# Antibody variants against the heme-degrading monooxygenase HmoA

The site studied on HmoA, a heme-degrading monooxygenase from Actinomycetota, posed a mixed chemical problem. Its loops set glutamates beside alanine and proline, while the neighbouring helices set arginines among aromatic rings. An antibody Fv had to cover the nonpolar surface while accommodating charges of both signs, which are costly to remove from water.

Target sequence: MIVEHAELTVEAGREREFAEVFGKAREVLAEADGFRWAELLQGVERPGVFLLLVCWDSVEAHMVGFRQSEPFARWRALVGPFFAEPPAVEHFHELGARFSG

Starting Fv: VH: QVQLVQSGAEVKKPGASVKVSCKASGYTFTDYWINWVRQATGQGLEWMGWINPRSGKTGYAQKFQGRVTMTRNTSISTAYMELSSLRSEDTAVYYCARVSWPPGPNGFDYWGQGTTVTVSS VL: QSVLTQPPSVSAAPGQKVTISCSGSSSNIYRNYVSWYQQLPGTAPKLLIYDNNKRPSGIPDRFSGSKSGTSATLGITGLQTGDEADYYCGTFPWDRTEFLVFGGGTKLTVL

The two are predicted to dock like this:
């Protein structure tokens, strides 16, 4: 399994609206084959920037399977209007369980 | 009817700059991103970059980083591409083209008529 | 040199069928939507196919697109002399980890 890190730059003044729409968009994202979990974080220093973390079965489940699927078309229609620029996307291996303290 | 109308042909010397305009009509200018594509005589299409007219944000092809600047004036629905430090290899026809953002057809559905830029000494 | 490879030329008689290939890699064609453009002599390119296999309004159904693995194909049936043009494939990425790129172009001659 891998973790997608997507940096999303939202159009100025639409941050709250984006966060509300994401509530619907996450349900669409969860329909994708190979989806495991997702988390949306908002920047503290840059509130217009969001970090979307998505766990996928593989890079190909994300980049090929999802990106060319009907759920992606609906996800893009919901969230895409808010993006001031294309997302910046990277993938990471998870090296261990989360620690809690 | 959607139109992209570009500025006229330019002749420049090496080392100069050129600024090409692309005036949009027939649609909401800020709903579509403008891309710039060039084509040297007898050659293929070469993507240069995009501008989001709403935010003014840009992304440039690596080959043009540091030499290209894309701007816009939303009040007159016009995009601009400026290429500096011109050389003979920059002789080409320069096109603007739009793509919906987002979501829509992933392709350039309307193109300007092209602007010929000739760089010669 | 384009990272998307097209044959330099193809030809066929009026009424015949041709295909134009566009070969790429997992980092472009496999992962991204493919578009096709027709460029008639002395004119700007015109969109023929978007999102791998869809036609814009006004493009006749004798133009078709498909994608399989790292290759895309433009199909043209019922060739007309007015189809003589250069044809370009292009990839259209969603995110900025990849860039838009065009194929080198294919010249179609209708004999």
């Amino acid at each position: 399994m891998i973790v997608e890190h997507a940096e999303l730059t939202v159009e100025a003044g639409r941050e709250r609206e984006f966060a509300e729409v994401f509530g619907k968009a996450r349900e669409v994202l969860a329909e994708a084959d190979g989806f495991r979990w997702a988390e949306l974080l908002q920047g503290v220093e840059r509130p217009g920037v969001f970090l979307l973390l998505v766990c996928w079965d593989s890079v190909e489940a994300h980049m090929v399977g999802f990106r060319q699927s009907e759920p992606f078309a609906r996800w893009r229609a919901l969230v895409g209007p808010f993006f001031a620029e294309p997302p910046a996307v990277e993938h990471f291996h998870e090296l261990g369980a989360r620690f809690s303290g | 009817q959607v139109q992209l109308v570009q500025s006229g042909a330019e002749v420049k010397k090496p080392g100069a700059s050129v600024k090409v305009s692309c005036k949009a009509s027939g649609y909401t200018f800020t709903d579509y991103w403008i891309n710039w594509v060039r084509q040297a005589t007898g050659q293929g299409l070469e993507w240069m970059g995009w501008i989001n007219p709403r935010s003014g944000k840009t992304g440039y092809a690596q080959k043009f980083q540091g030499r290209v600047t894309m701007t816009r004036n939303t009040s007159i629905s016009t995009a601009y591409m400026e290429l500096s430090s011109l050389r003979s290899e920059d002789t080409a026809v320069y096109y603007c083209a739009r793509v919906s953002w987002p979501p829509g057809p992933n392709g350039f559905d309307y193109w300007g008529q092209g602007t010929t830029v000739t760089v010669s000494s | 040199q384009s990272v998307l490879t097209q044959p330099p030329s193809v030809s066929a008689a009026p009424g015949q069928k041709v295909t134009i290939s566009c070969s790429g890699s997992s980092s472009n064609i496999y992962r991204n939507y493919v578009s096709w453009y027709q460029q008639l002599p002395g004119t700007a390119p015109k969109l023929l196919i978007y999102d791998n296999n869809k036609r814009p309004s006004g493009i006749p159904d004798r133009f078709s697109g498909s994608k399989s693995g790292t290759s895309a194909t433009l199909g043209i049936t019922g060739l007309q002399t007015g189809d003589e043009a250069d044809y370009y494939c292009g990839t259209f990425p969603w995110d900025r980890t990849e860039f838009l790129v065009f194929g080198g172009g294919t010249k179609l001659t209708v004999l």

All structures and effects on binding described here were computed, and none was measured. Numbering runs sequentially along each chain instead of following an antibody scheme. Antibody residues are marked heavy or light, and all others belong to the target. Each variant was built from and compared with the reference, meaning the best design so far, initially the starting Fv.

## Heavy N52→K and light Y30→F

Heavy N52, in CDR-H2, hydrogen-bonded to target E11 and the backbone of A84. Light Y30, in CDR-L1, lay against target V64 and hydrogen-bonded to Q68 through its own backbone. With both replaced, predicted binding was far weaker. The variant could not be placed reliably on the target, so no contacts explained the loss, and neither substitution could be singled out.

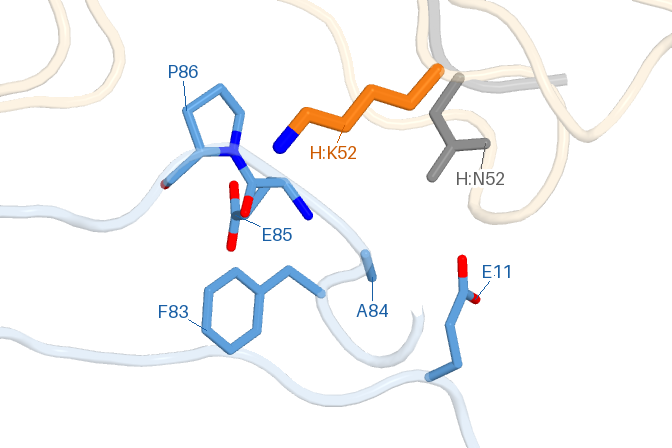
Heavy N52→K laid onto the reference pose near target E11 and F83–P86, with the old side chain gray, the new one orange and target residues blue. These views use one predicted model apiece and draw its polar contacts as dashes; only those that persist from model to model count as bonds in the text.

## Light R96→Y

From CDR-L3, light R96 formed salt bridges with target E7 and E85, lay along P86, P87 and A88, and shared a backbone hydrogen bond with P87. Tyrosine weakened predicted binding. It retained only the P86 contact, and neighbouring light D95 and light T97 lost touch with target V89. Losing a positive charge beside the glutamates probably cost more than new CDR-L1 contacts returned.

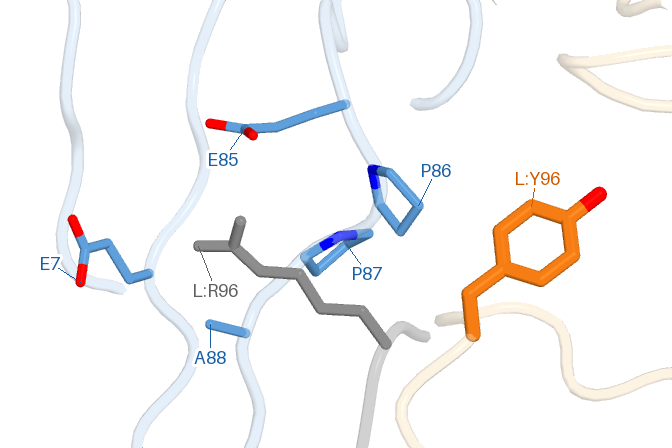
Light R96→Y with target E7 and E85–A88.

## Heavy P103→S

Heavy P103, in CDR-H3, rested against A77 in a target helix. Predicted binding was stronger with serine, and this variant became the reference.

The serine itself only grazed target R76. Elsewhere, heavy W101 reached target E85 and light Y33 hydrogen-bonded to the backbone of R67, while light K67 lost its bond to Q68. Removing the proline ring may have let the loop settle differently, since the serine's own contact hardly accounted for the gain.

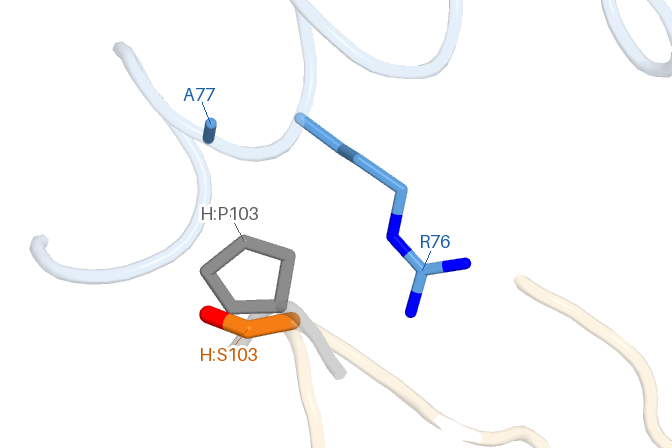
Heavy P103→S beside target R76 and A77.

## Heavy W33→S and heavy W50→K

Heavy W33 in CDR-H1 covered target A84, E85 and P86, and heavy W50 in CDR-H2 joined it against E85 and P86. Exchanging both made predicted binding far weaker. No dependable model of the complex emerged. Loss of the broad rings over this target loop was a plausible cause, although the share of each substitution was unknown.

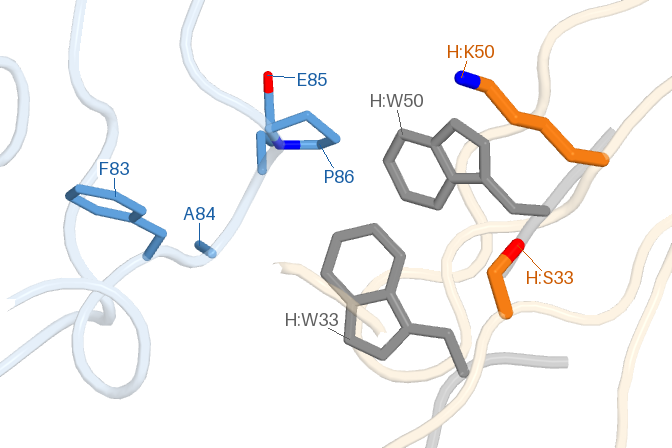
Heavy W33→S and heavy W50→K with target F83–P86.

## Heavy W33→V

Here heavy W33, which spanned target A84 to P86, was replaced alone. Predicted binding again became far weaker. Valine made no lasting contact with the target, heavy W50 lost E85, and heavy N52 lost its bond to E11. New salt bridges from CDR-H2 did not compensate. Valine is also hydrophobic, so the reach and flat face of tryptophan appeared to be what mattered.

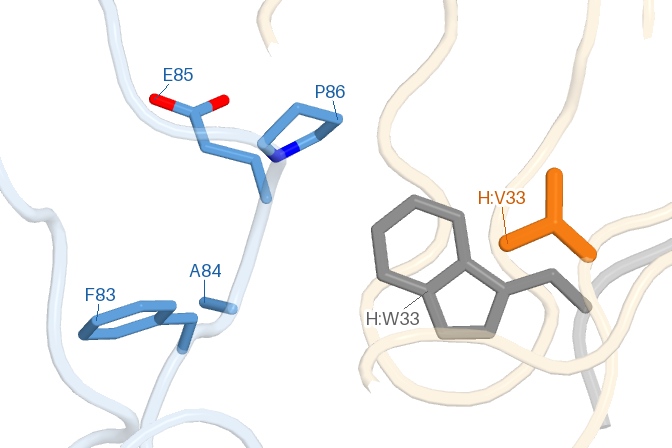
Heavy W33→V facing target F83–P86.

## Heavy N52→R

The short amide of heavy N52 bridged target E11 and the A84 backbone with hydrogen bonds. Arginine in its place gave weaker predicted binding. It formed a salt bridge with E11 and touched A84, but the backbone bond disappeared, as did contact between light W94 and target R67. The position seemed to favor compact hydrogen-bonding geometry over a long cation, a reading consistent with the earlier lysine-containing variant.

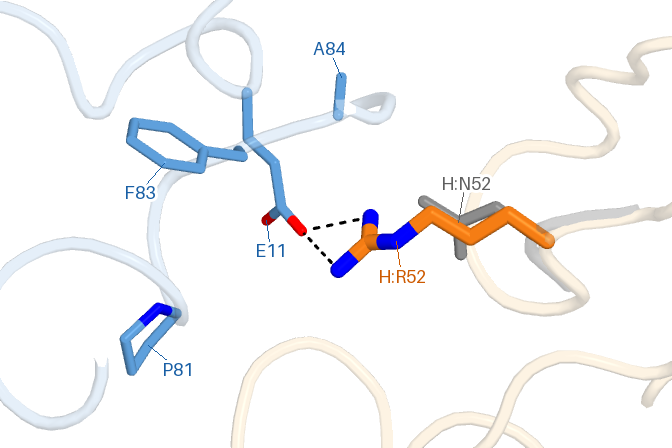
Heavy N52→R among target E11, P81, F83 and A84.

## Heavy S55→R and heavy K57→A

In CDR-H2, heavy S55 brushed target E11 and A84, while heavy K57 lay against A84 and E85. The pair of substitutions left predicted binding about the same and was not carried forward. Arginine formed a salt bridge with E11, but alanine kept only a faint contact with A84, and heavy N52 lost its E11 bond. Gains and losses may have cancelled.

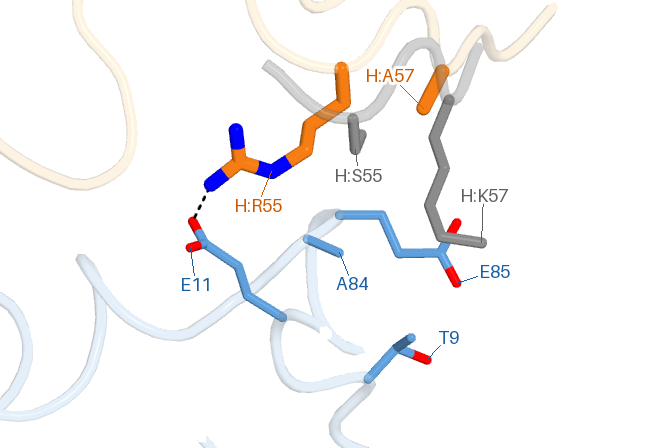
Heavy S55→R and heavy K57→A with target T9, E11, A84 and E85.

## Light Y30→G and light Y33→L

In the reference, light Y30 contacted target E60 and V64, and light Y33, also in CDR-L1, hydrogen-bonded to the R67 backbone. Predicted binding hardly moved when both were replaced, so the reference stood. Glycine skimmed the target helix, leucine met Q68, and light K67 regained its bond to Q68. Either these tyrosines contributed little or the new contacts made up for them.

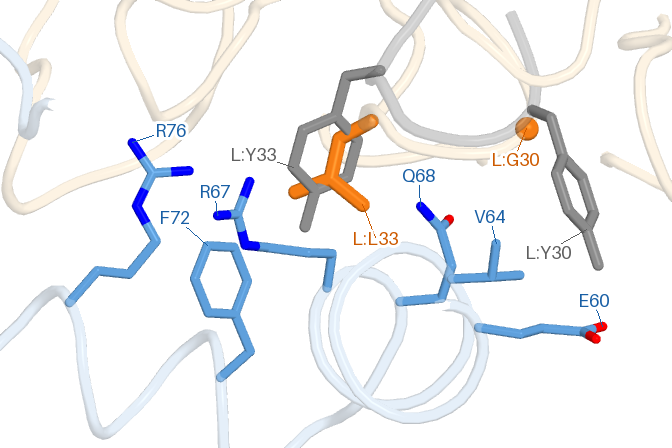
Light Y30→G and light Y33→L near target E60, V64, R67, Q68 and F72.

## Light D95→W and light T97→F

Light D95, in CDR-L3, formed a salt bridge with target R67 and touched P87 and V89. Light T97 also leaned on V89. Aromatic side chains at both positions produced weaker predicted binding.

Tryptophan spread across target M63, R67, P87 and V89, and phenylalanine met P86. However, the R67 salt bridge was gone, and light R96 lost its backbone bond to P87. The added bulk probably did not repay these polar losses, though the two substitutions could not be separated here.

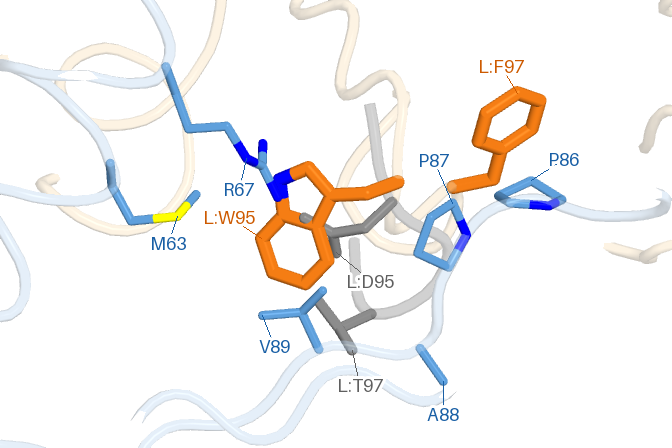
Light D95→W and light T97→F with target M63, R67 and P86–V89.

## Light D95→F

This variant changed only light D95, the charge partner of target R67. Predicted binding came out weaker. Phenylalanine touched a wider patch than aspartate had, covering target H62, M63, R67, P87 and V89, but it could not form the salt bridge. Both aromatic replacements therefore suggested that pairing with R67 was worth more than extra nonpolar contact.

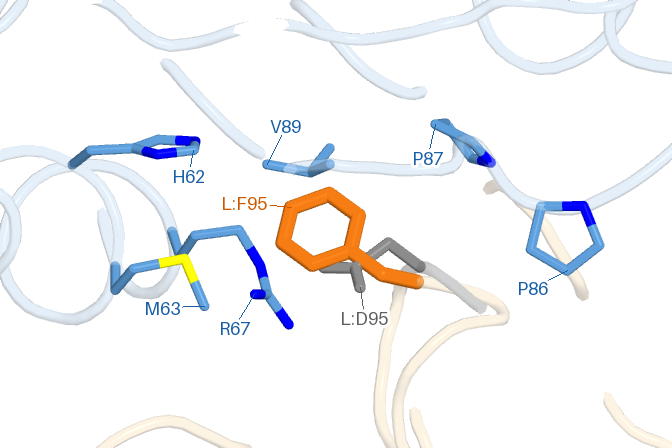
Light D95→F among target H62, M63, R67, P87 and V89.

## Light R96→W

In the current reference, light R96 paired with target E85, contacted P86 and A88, and bonded to the P87 backbone. Substituting tryptophan weakened predicted binding. The ring still met P86 and A88, but both the salt bridge and the backbone bond were lost. As with tyrosine, aromatic surface seemed a poor replacement for these polar interactions.

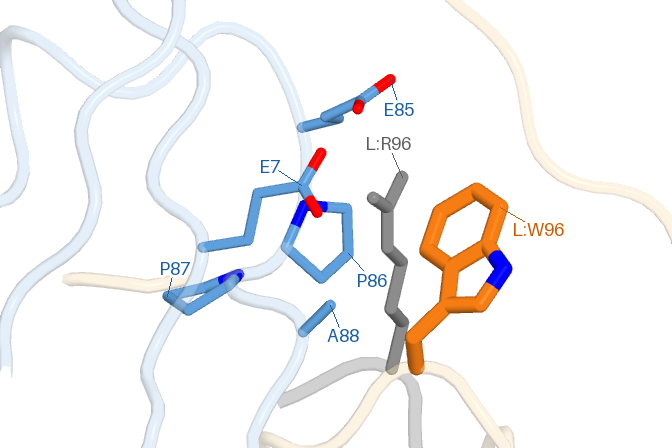
Light R96→W beside target E7 and E85–A88.

## Heavy K57→R

Heavy K57 ran alongside target A84 and E85. With arginine, predicted binding was essentially unchanged, and lysine was retained. Arginine preserved those contacts and added a salt bridge to E85. That bridge may have offered little because light R96 already paired with the same glutamate.

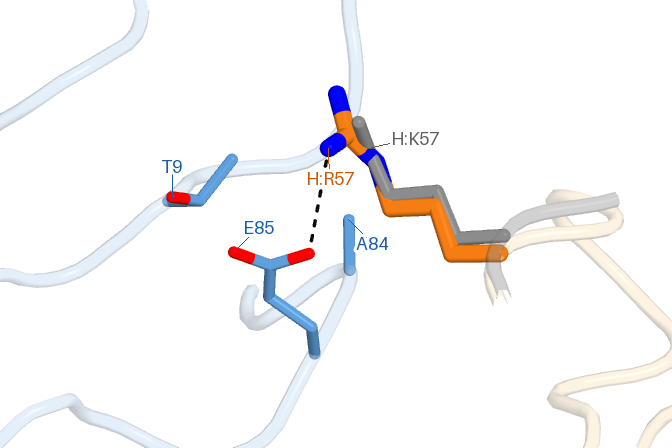
Heavy K57→R near target T9, A84 and E85.

## Light W94→Y

Light W94, in CDR-L3, sat among target R67, F72, R76, F83 and P87. Tyrosine made no appreciable difference to predicted binding and was not adopted. The smaller ring lost F83 but kept the other contacts, and the backbone of heavy G104 gained a hydrogen bond to target R76. Either aromatic side chain appeared able to fill this space.

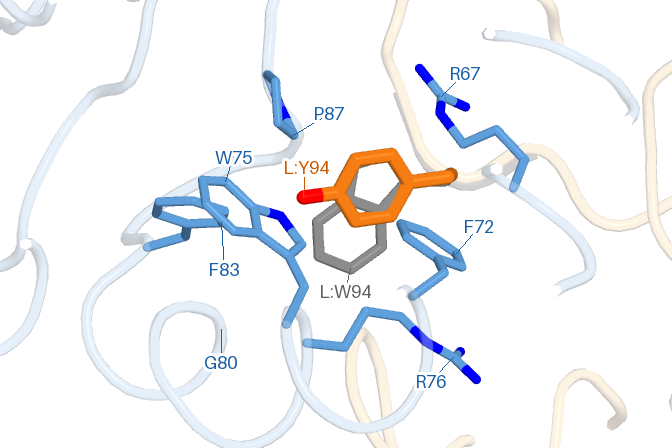
Light W94→Y among target R67, F72, W75, R76, F83 and P87.

## Heavy S55→G

Heavy S55 made only glancing contact with target E11 and A84. Predicted binding stayed level when glycine replaced it, leaving the reference in place. Glycine had no persistent target contact, which suggested that the serine side chain had contributed little.

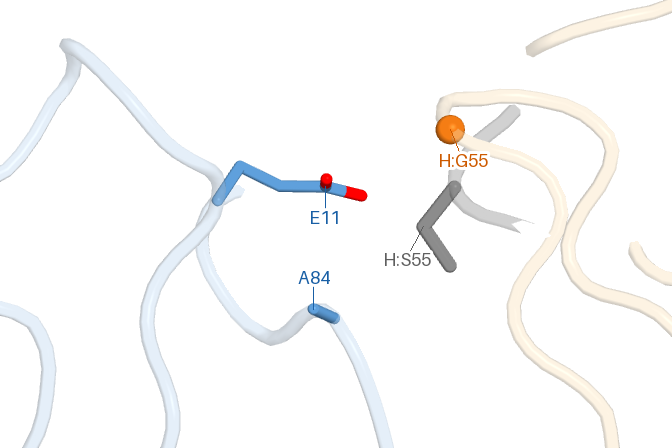
Heavy S55→G with target E11 and A84.

## Heavy S55→V and light T97→S

Heavy S55, at the fringe of target E11 and A84, was changed together with light T97, which rested on V89. Together the substitutions strengthened predicted binding, and both entered the reference.

Valine made fuller contact with E11 and A84, whereas the new serine scarcely reached V89. Salt bridges appeared from heavy R54 to target E11 and from heavy K57 to E85. Light K67 bonded to Q68 again, while heavy N52 lost its E11 bond. A snugger CDR-H2 was a plausible explanation, but neither substitution was tested alone.

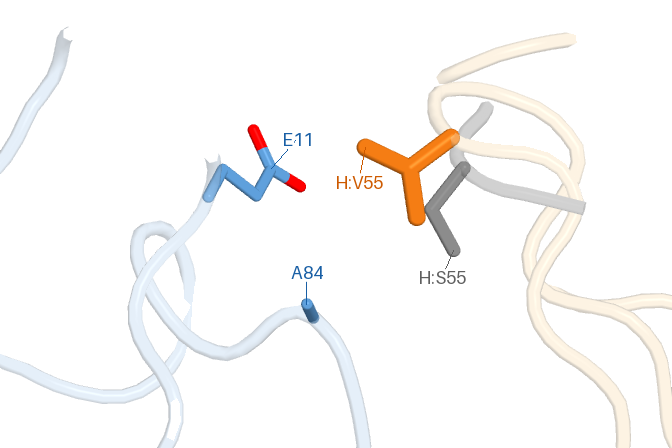
Heavy S55→V with target E11 and A84.

## Heavy N106→S

Heavy N106, in CDR-H3, had hydrogen-bonded to target R76 in the starting Fv but only brushed it in the reference. Serine gave stronger predicted binding and was kept.

It made no sustained target contact itself. Instead, heavy S103 gained a backbone-to-backbone hydrogen bond with target A77, heavy N52 bonded to the F83 backbone, and light Y33 reached F72. The benefit was probably indirect, with the smaller side chain allowing nearby loops to seat more closely.

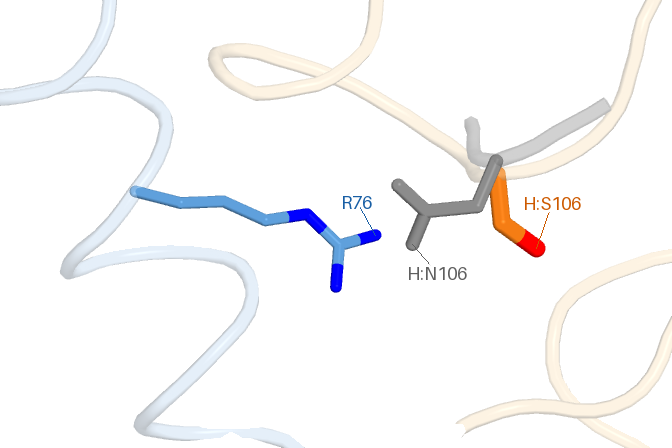
Heavy N106→S near target R76.

## The best design

The best design carried heavy S55→V, heavy P103→S, heavy N106→S and light T97→S. Its predicted binding was far stronger than that of the starting Fv, and its interface was modelled with confidence.

Final Fv: VH: QVQLVQSGAEVKKPGASVKVSCKASGYTFTDYWINWVRQATGQGLEWMGWINPRVGKTGYAQKFQGRVTMTRNTSISTAYMELSSLRSEDTAVYYCARVSWPSGPSGFDYWGQGTTVTVSS VL: QSVLTQPPSVSAAPGQKVTISCSGSSSNIYRNYVSWYQQLPGTAPKLLIYDNNKRPSGIPDRFSGSKSGTSATLGITGLQTGDEADYYCGTFPWDRSEFLVFGGGTKLTVL

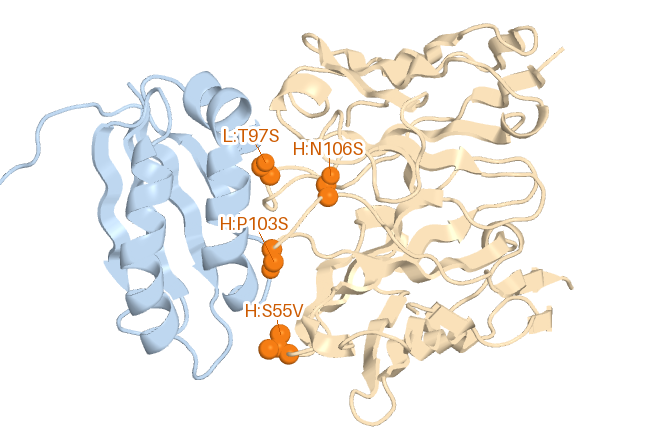
The final complex, with the target pale blue, the antibody pale orange and side chains that differ from the start shown as orange spheres.

## What the predictions favored

The target segment from A84 to V89 appeared to anchor the interface. The predictions favored large aromatic faces over A84–P86, most clearly tryptophan at heavy 33. Heavy W50 lay alongside it but was never changed alone. In CDR-L3, they favored matched charges, with aspartate at light 95 for target R67 and arginine at light 96 for target E85. Either tryptophan or tyrosine served at light 94, against target F72 and P87.

In CDR-H2, the preference was for a short amide at heavy 52 that could bond to the target backbone. Valine at heavy 55 was favored in combination with serine at light 97. Serines at heavy 103 and heavy 106 each helped, apparently by easing the fit of CDR-H3 against the target helix around R76 and A77. Heavy 57 and the CDR-L1 tyrosines tolerated the substitutions tried.

The predictions argued against shrinking heavy W33, placing a long cation at heavy 52, or trading the CDR-L3 charges for aromatic bulk. An added salt bridge or a wider contact patch did not by itself ensure stronger predicted binding.